User: The target is a DUF1428 domain-containing protein: MAYVDGFVMVVPKKNVAAYKKIARAASKIWREFGAVDYVECVGDDLNTKFGRPFPKLAKTGPKDTVVFSWIVYASKGARDRINKKVMKDPRIEKMMKNGMPFDPKKMSMGGFKVLVQG

The starting binder is: MSEVEELLEEMREVRREGPSAEMTTVVELFALYFYVRGRIFKAGGSEADLEELRRLRDEVLDAL

The predicted pose of the binder on its target:
């Protein structure tokens, strides 16, 4: 059963370009180790009135944007193995040498079983 | 205790707890590791401090 790691990040608007560079490098590493897909999305049309808008869920400030991203794996077992390999790959640390362009304590993360795939 | 020592101790606490309800996934370890690493680097930590952090990370990872 396909499995997804999902993320919601609070990224200062001034840091989106730095984030994109890191995300591009990270996507290659995850895909190399066998991730089925890797997607990073920056918020665009988030000023919704009905329901709970993403900026409120993420608790962004006025200079922040939301990044919504996910990594798709063939199974939970594959996700666990791939994430362990990625964690130990020295390229991950090297691309973070100038620090993270967002506060990891403000991010949301979790694993999801795919309920429906169209 | 210096800021660097406090940051390393945060990771040691996670290691002592092992795979507990407070650290259950590799993605959580990923986020914590890079948070702590960035703070150590900004506080003027040495390469030896960063190497100790990597060792602690790997010990936690092996327990997950």
């Amino acid at each position: 059963m396909a499995y997804v790691d999902g993320f919601v990040m609070v990224v200062p608007k001034k840091n989106v370009a730095a984030y994109k560079k890191i995300a591009r490098a990270a996507s290659k590493i995850w895909r190399e180790f066998g991730a089925v897909d890797y997607v990073e999305c920056v918020g665009d049309d988030l000023n919704t009135k009905f329901g709970r808008p993403f900026p409120k869920l993420a608790k962004t400030g006025p200079k922040d944007t939301v990044v919504f991203s996910w990594i798709v794996y063939a199974s939970k077992g594959a996700r666990d193995r791939i994430n362990k390999k990625v964690m130990k790959d020295p390229r991950i640390e090297k691309m973070m040498k100038n620090g993270m362009p967002f506060d990891p304590k403000k991010m949301s993360m979790g694993g999801f079983k795919v309920l429906v795939q169209g | 205790m210096s800021e660097v020592e406090e940051l390393l101790e945060e990771m040691r606490e996670v290691r002592r707890e092992g795979p507990s309800a407070e650290m259950t996934t590799v993605v959580e370890l990923f986020a914590l590791y890079f948070y702590v690493r960035g703070r150590i680097f900004k506080a003027g930590g040495s390469e030896a401090d960063l190497e100790e952090l990597r060792r602690l990370r790997d010990e936690v990872l092996d327990a997950l």

All structures and binding effects here are computed, not measured.

The first mutant has V to L at position 26, where the binder's valine rests against target N83 and K84. How would you characterise the impact on the bound state?

Reply: It is predicted to be destabilised, so the parent sequence, the best so far, stays. No reliable pose emerges; leucine may fit poorly against this target helix.

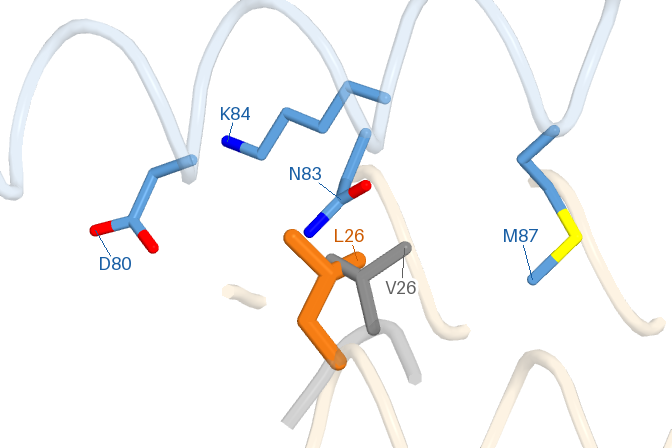
V to L at position 26, with the old side chain gray, the new one orange, and target D80, N83, K84 and M87 blue. Only one of the repeated predictions is pictured each time, with dashes for its possible hydrogen bonds; the text goes by what most predictions agree on, which may be fewer bonds.

User: Suppose someone swaps in A to G at position 31, R to L at 54 and L to M at 61. On the target, the alanine touches M109, the arginine pairs with E93, and the leucine meets K84, M87 and K88. An upgrade?

Reply: No, a predicted downgrade. Methionine keeps leucine's partners, but the M109 contact and this E93 salt bridge disappear. Either loss could matter, as could glycine loosening the helix.

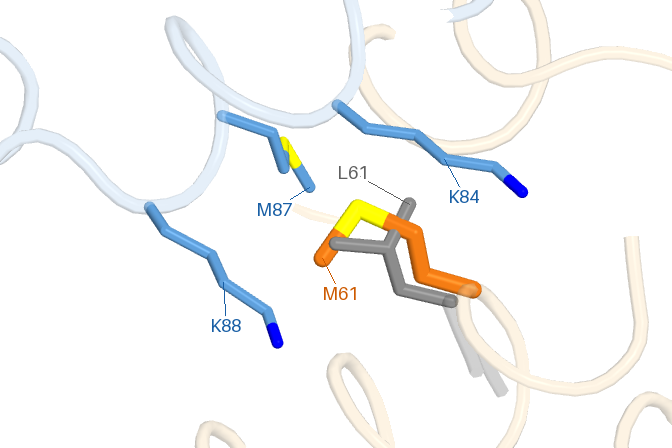
L to M at position 61, beside target K84, M87 and K88.

User: Take F to S at position 30, A to Q at 31 and Y to L at 35. The phenylalanine contacts target W30, M87 and I92, the alanine M109, and the tyrosine P104 and K105. Does binding weaken or strengthen?

Reply: It weakens greatly in the prediction, with no dependable pose. Losing two aromatic rings probably strips away hydrophobic packing, though no single edit can be blamed.

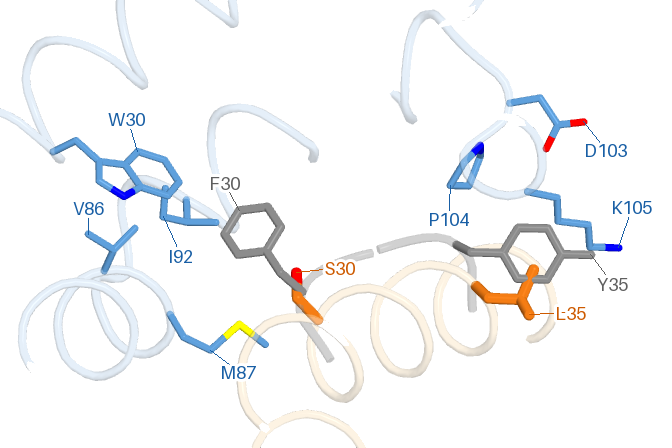
F to S at position 30 and Y to L at 35, near target W30, M87, I92, P104 and K105.

User: How would you describe the impact of V to Q at position 26, L to F at 29 and L to W at 61? The originals line the target helix from N83 to K88, both leucines touching M87.

Reply: Negligible, most likely, so the parent sequence stands. Glutamine hydrogen-bonds to target R79, N83 and the D80 backbone, tryptophan bonds to K84, and phenylalanine retains M87. Lost contacts with target I92 and M109 may offset the gains.

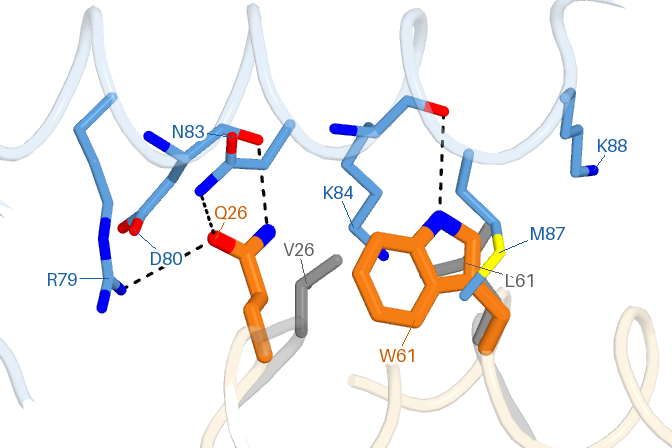
V to Q at position 26 and L to W at 61, near target R79, D80, N83 and K84.

User: Good or bad for binding: R to G at position 57 with D to P at 58? The arginine hydrogen-bonds to target M87's backbone, and the aspartate grazes K88.

Reply: Very bad, by prediction. No trustworthy pose results, and both glycine and proline could disrupt the binder's third helix.

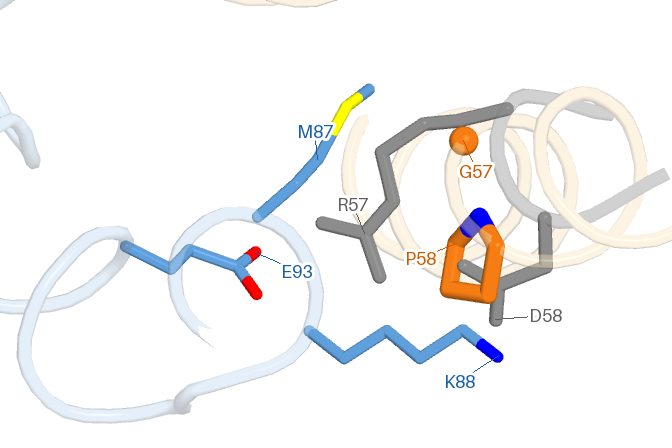
R to G at position 57 and D to P at 58, near target M87, K88 and E93.

User: Binder F34 lies against target I92, E93, M96 and M100. Does F to M at position 34 make the binder stickier?

Reply: Yes, stickier in the model, and this becomes the parent sequence. Methionine keeps target M96 and M100, trading I92 and E93 for F102, P104 and M107. Its flexible chain probably follows this hydrophobic patch better than a rigid ring.

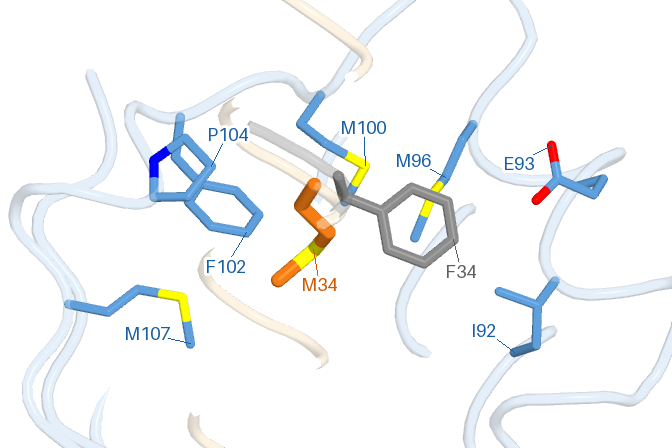
F to M at position 34, among target M96, M100, F102, P104 and M107.

User: Consider R to Y at position 54, L to Y at 61 and L to E at 64. These positions respectively pair with target E93, lie along K84, M87 and K88, and brush K84. What happens to the bound state?

Reply: It is predicted to be strongly destabilised, leaving no credible pose. A lost salt bridge, extra bulk or the new charge could each contribute.

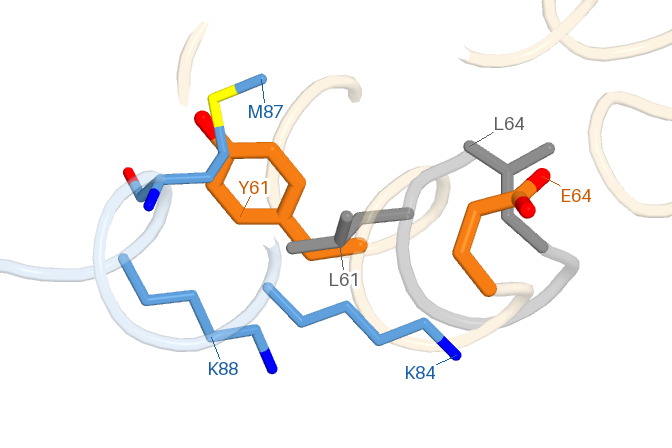
L to Y at position 61 and L to E at 64, overlaid on the parent's pose beside target K84, M87 and K88.

User: Would L to E at position 64 alone, replacing that leucine skimming target K84, be an upgrade?

Reply: No, a computed downgrade. Glutamate also only skims K84, forming no salt bridge. The contacts don't explain the loss.

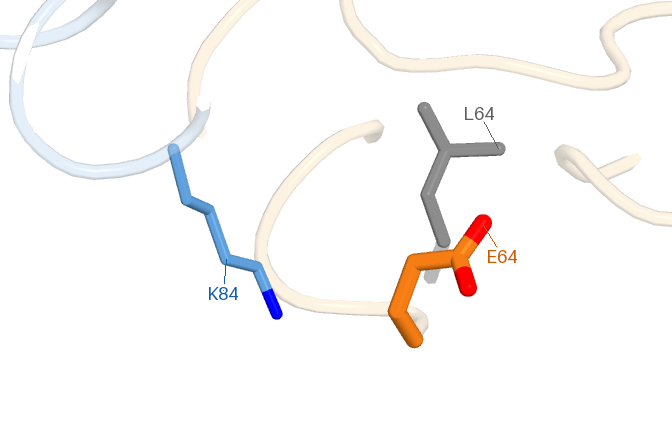
L to E at position 64, beside target K84.

User: Binder F41 just reaches target K97. Does F to Y at position 41 weaken or strengthen binding?

Reply: Neither; predicted binding is steady, and the edit is dropped. Tyrosine merely grazes target K97 and N98, so its hydroxyl apparently adds little.

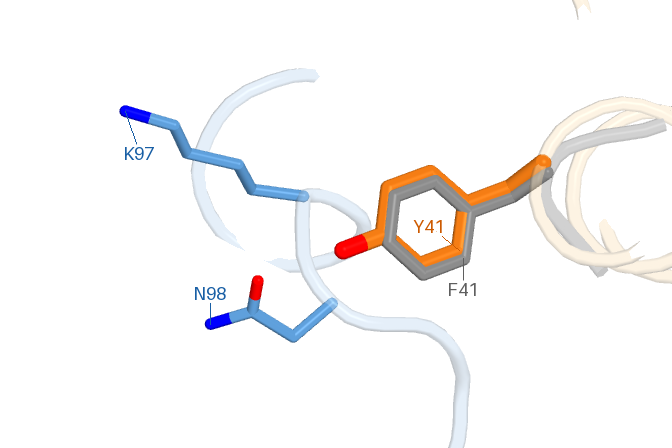
F to Y at position 41, beside target K97 and N98.

User: Binder V27 sits on the target's strand residues F7 and M109. How would you describe the impact of V to T at position 27?

Reply: Negligible, most likely, so valine stays. Threonine keeps both contacts, presumably because its branched shape is similar.

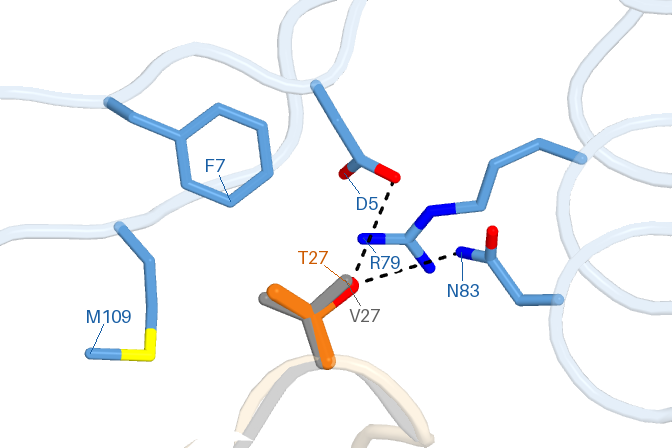
V to T at position 27, near target D5, F7 and M109.

User: Good or bad for binding: A to V at position 31, where alanine touches target M109?

Reply: Bad, the prediction says. Valine adds target M107, but binder M34 loses target F102 and P104. The larger side chain may crowd its neighbour out of place.

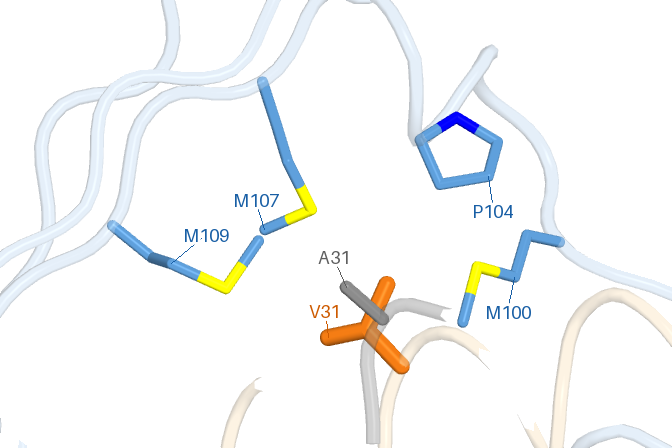
A to V at position 31, near target P104, M107 and M109.

User: Binder R37 forms a salt bridge with target E93 and hydrogen-bonds to M96's backbone. Does R to F at position 37 make the binder stickier?

Reply: Yes, it is expected to be stickier, and the parent sequence takes the edit. The ring lies against target E93, M96 and K97, while binder F41 settles onto K97. Covering the nonpolar parts of these side chains seemingly outweighs the lost polar bonds.

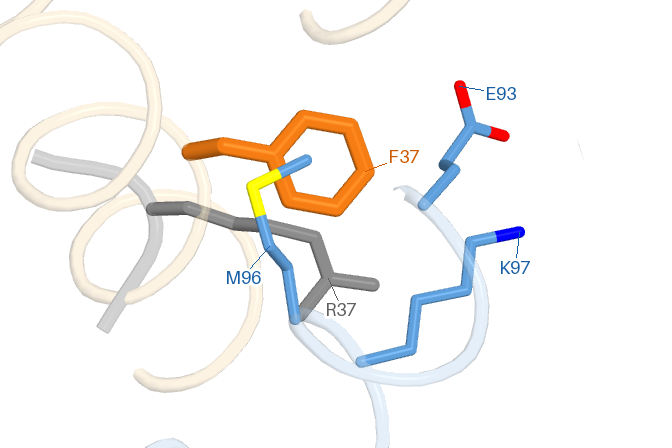
R to F at position 37, beside target E93, M96 and K97.

User: Take E to R at position 10, F to Y at 41 and L to I at 64. The originals respectively graze target K105, rest on K97 and brush K84. How does the bound state respond?

Reply: It is essentially unaltered in the model, so none is kept. Arginine brings a like charge near target K105, apparently tolerated here, and the other two preserve their contacts.

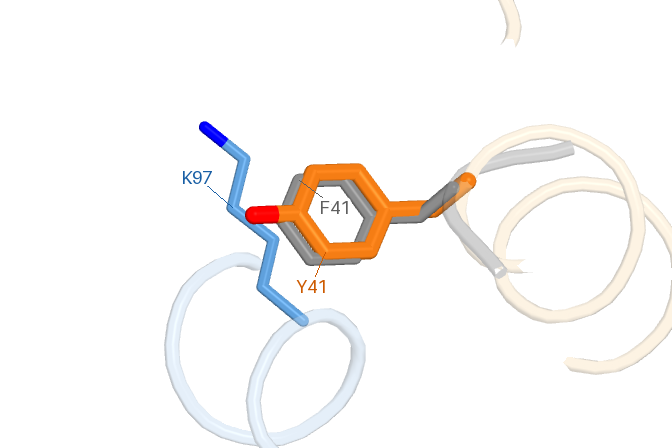
F to Y at position 41, beside target K97.

User: Suppose someone swaps in G to L at position 38, which has no consistent target contact. An upgrade?

Reply: No, more of a wash by prediction, so glycine remains. Leucine reaches target M96, M100 and P104, but the contacts don't reveal why this brings no gain.

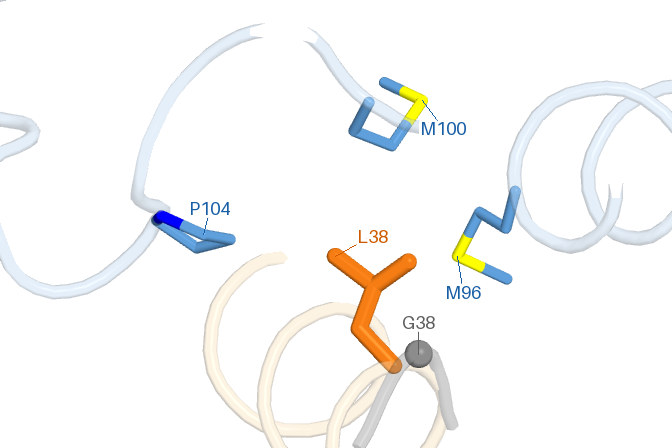
G to L at position 38, near target M96, M100 and P104.

User: Do R to G at position 57 and L to V at 61 weaken or strengthen binding? The arginine leans on target M87 and K88, the leucine on K84 and M87.

Reply: They sharply weaken predicted binding. Valine still meets that target helix, but glycine hardly reaches M87, and binder D58 loses its salt bridge to target K88. Both mutants with this glycine fare very poorly, which suggests the arginine matters, though neither isolates it.

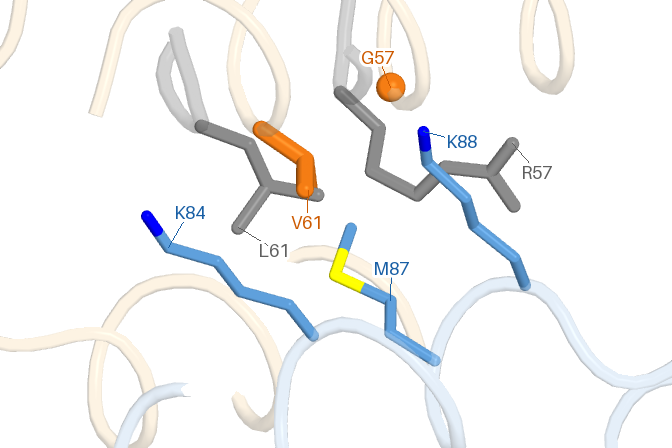
R to G at position 57 and L to V at 61, beside target K84, M87 and K88.

User: Binder F30 nestles among target W30, V86, M87 and I92. How would you describe the impact of F to K at position 30?

Reply: Strongly negative, most likely. Lysine keeps target W30 and M87 and hydrogen-bonds to N83, but loses V86 and I92. It probably underfills this hydrophobic pocket while burying a charge.

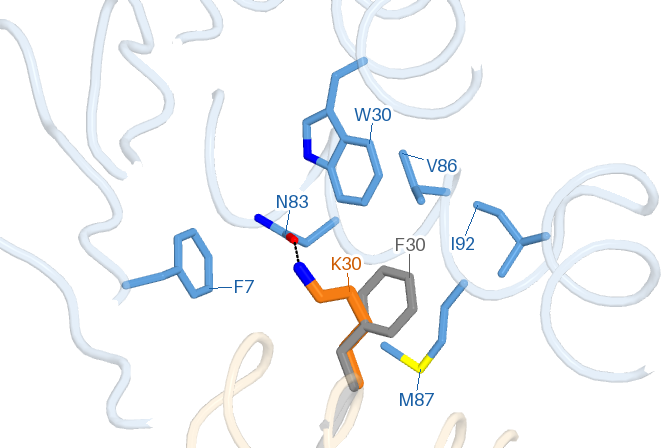
F to K at position 30, among target W30, N83, V86, M87 and I92.

User: Good or bad for binding: D to E at position 58, where aspartate pairs with target K88?

Reply: Bad, as computed. The salt bridge survives, so the contacts leave this unexplained.

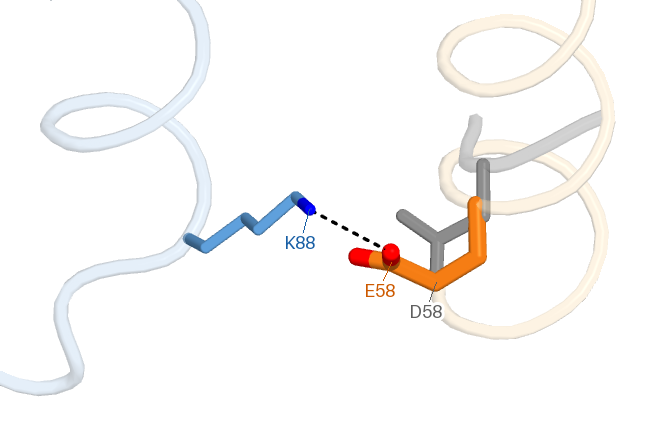
D to E at position 58, beside target K88.

User: Do V to T at position 27 and L to F at 29 make the binder stickier? The valine touches target F7 and M109, the leucine M87.

Reply: Yes, predicted stickier, and both enter the parent sequence. Those contacts persist, and threonine now hydrogen-bonds to target D5 and R79, which may help. Each edit appears earlier in a neutral mutant of a different parent, so neither earns sole credit.

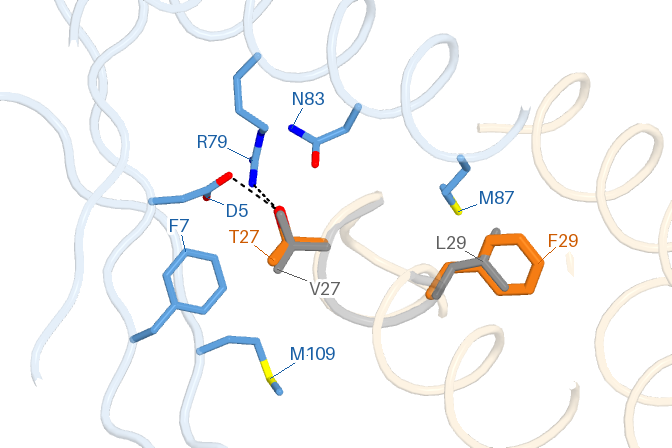
V to T at position 27 and L to F at 29, near target D5, F7, R79, M87 and M109.

User: Consider T to S at position 25, V to I at 60 and L to M at 64. The first two lack lasting target contacts, and the leucine brushes target K84. How would you characterise the impact on the bound state?

Reply: It is predicted to be stabilised, and all three carry forward. Serine grazes target R79, methionine grazes K84, and isoleucine has no regular partner. Such light contacts don't account for the gain.

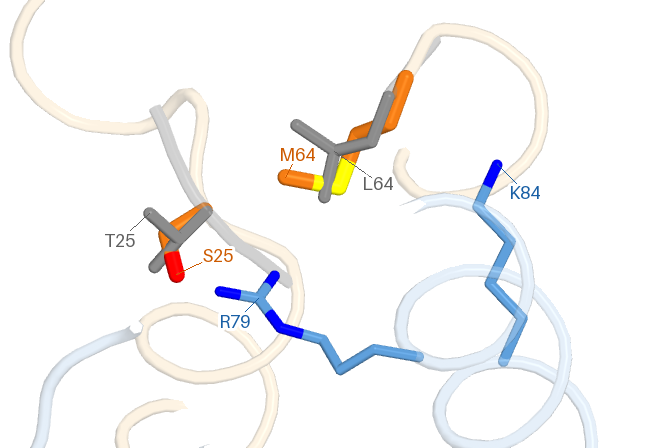
T to S at position 25 and L to M at 64, near target R79 and K84.

User: Which design is best overall?

Reply: That last mutant, predicted to bind far better than the start: MSEVEELLEEMREVRREGPSAEMTSVTEFFALYMYVFGRIFKAGGSEADLEELRRLRDEILDAM

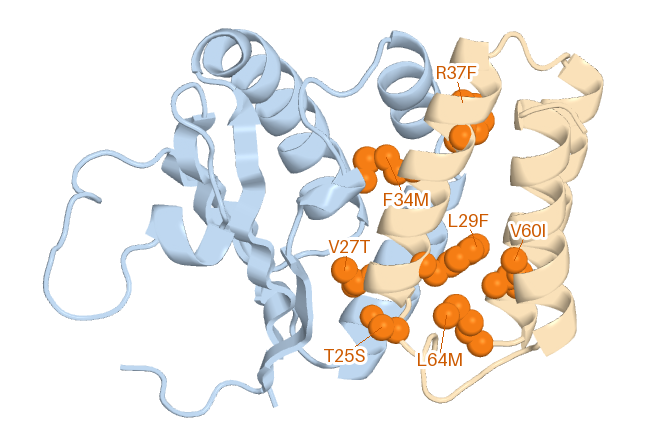
The final complex, with the target pale blue, the binder pale orange and changed side chains as orange spheres.

User: What does this target want from a binder?

Reply: The predictions favor a hydrophobic face on the binder's second helix: aromatic F30 among target W30, V86, M87 and I92, flexible M34 against M96, M100 and F102, and aromatic F37 across E93, M96 and K97. Binder F29 and Y33 cover target M87, binder Y35 meets target P104 and K105, and binder T27 offers target D5 a hydroxyl, though their individual value is less certain.

On the third helix, the favored design keeps R57 and L61 against target M87, with salt bridges from binder R54 and D58 to target E93 and K88 respectively.

The predictions disfavor lysine at binder position 30, leucine at 26, valine at 31, glutamate at 58 or 64, and probably new glycine or proline in the contacting helices. Extra contacts alone do not ensure better predicted binding.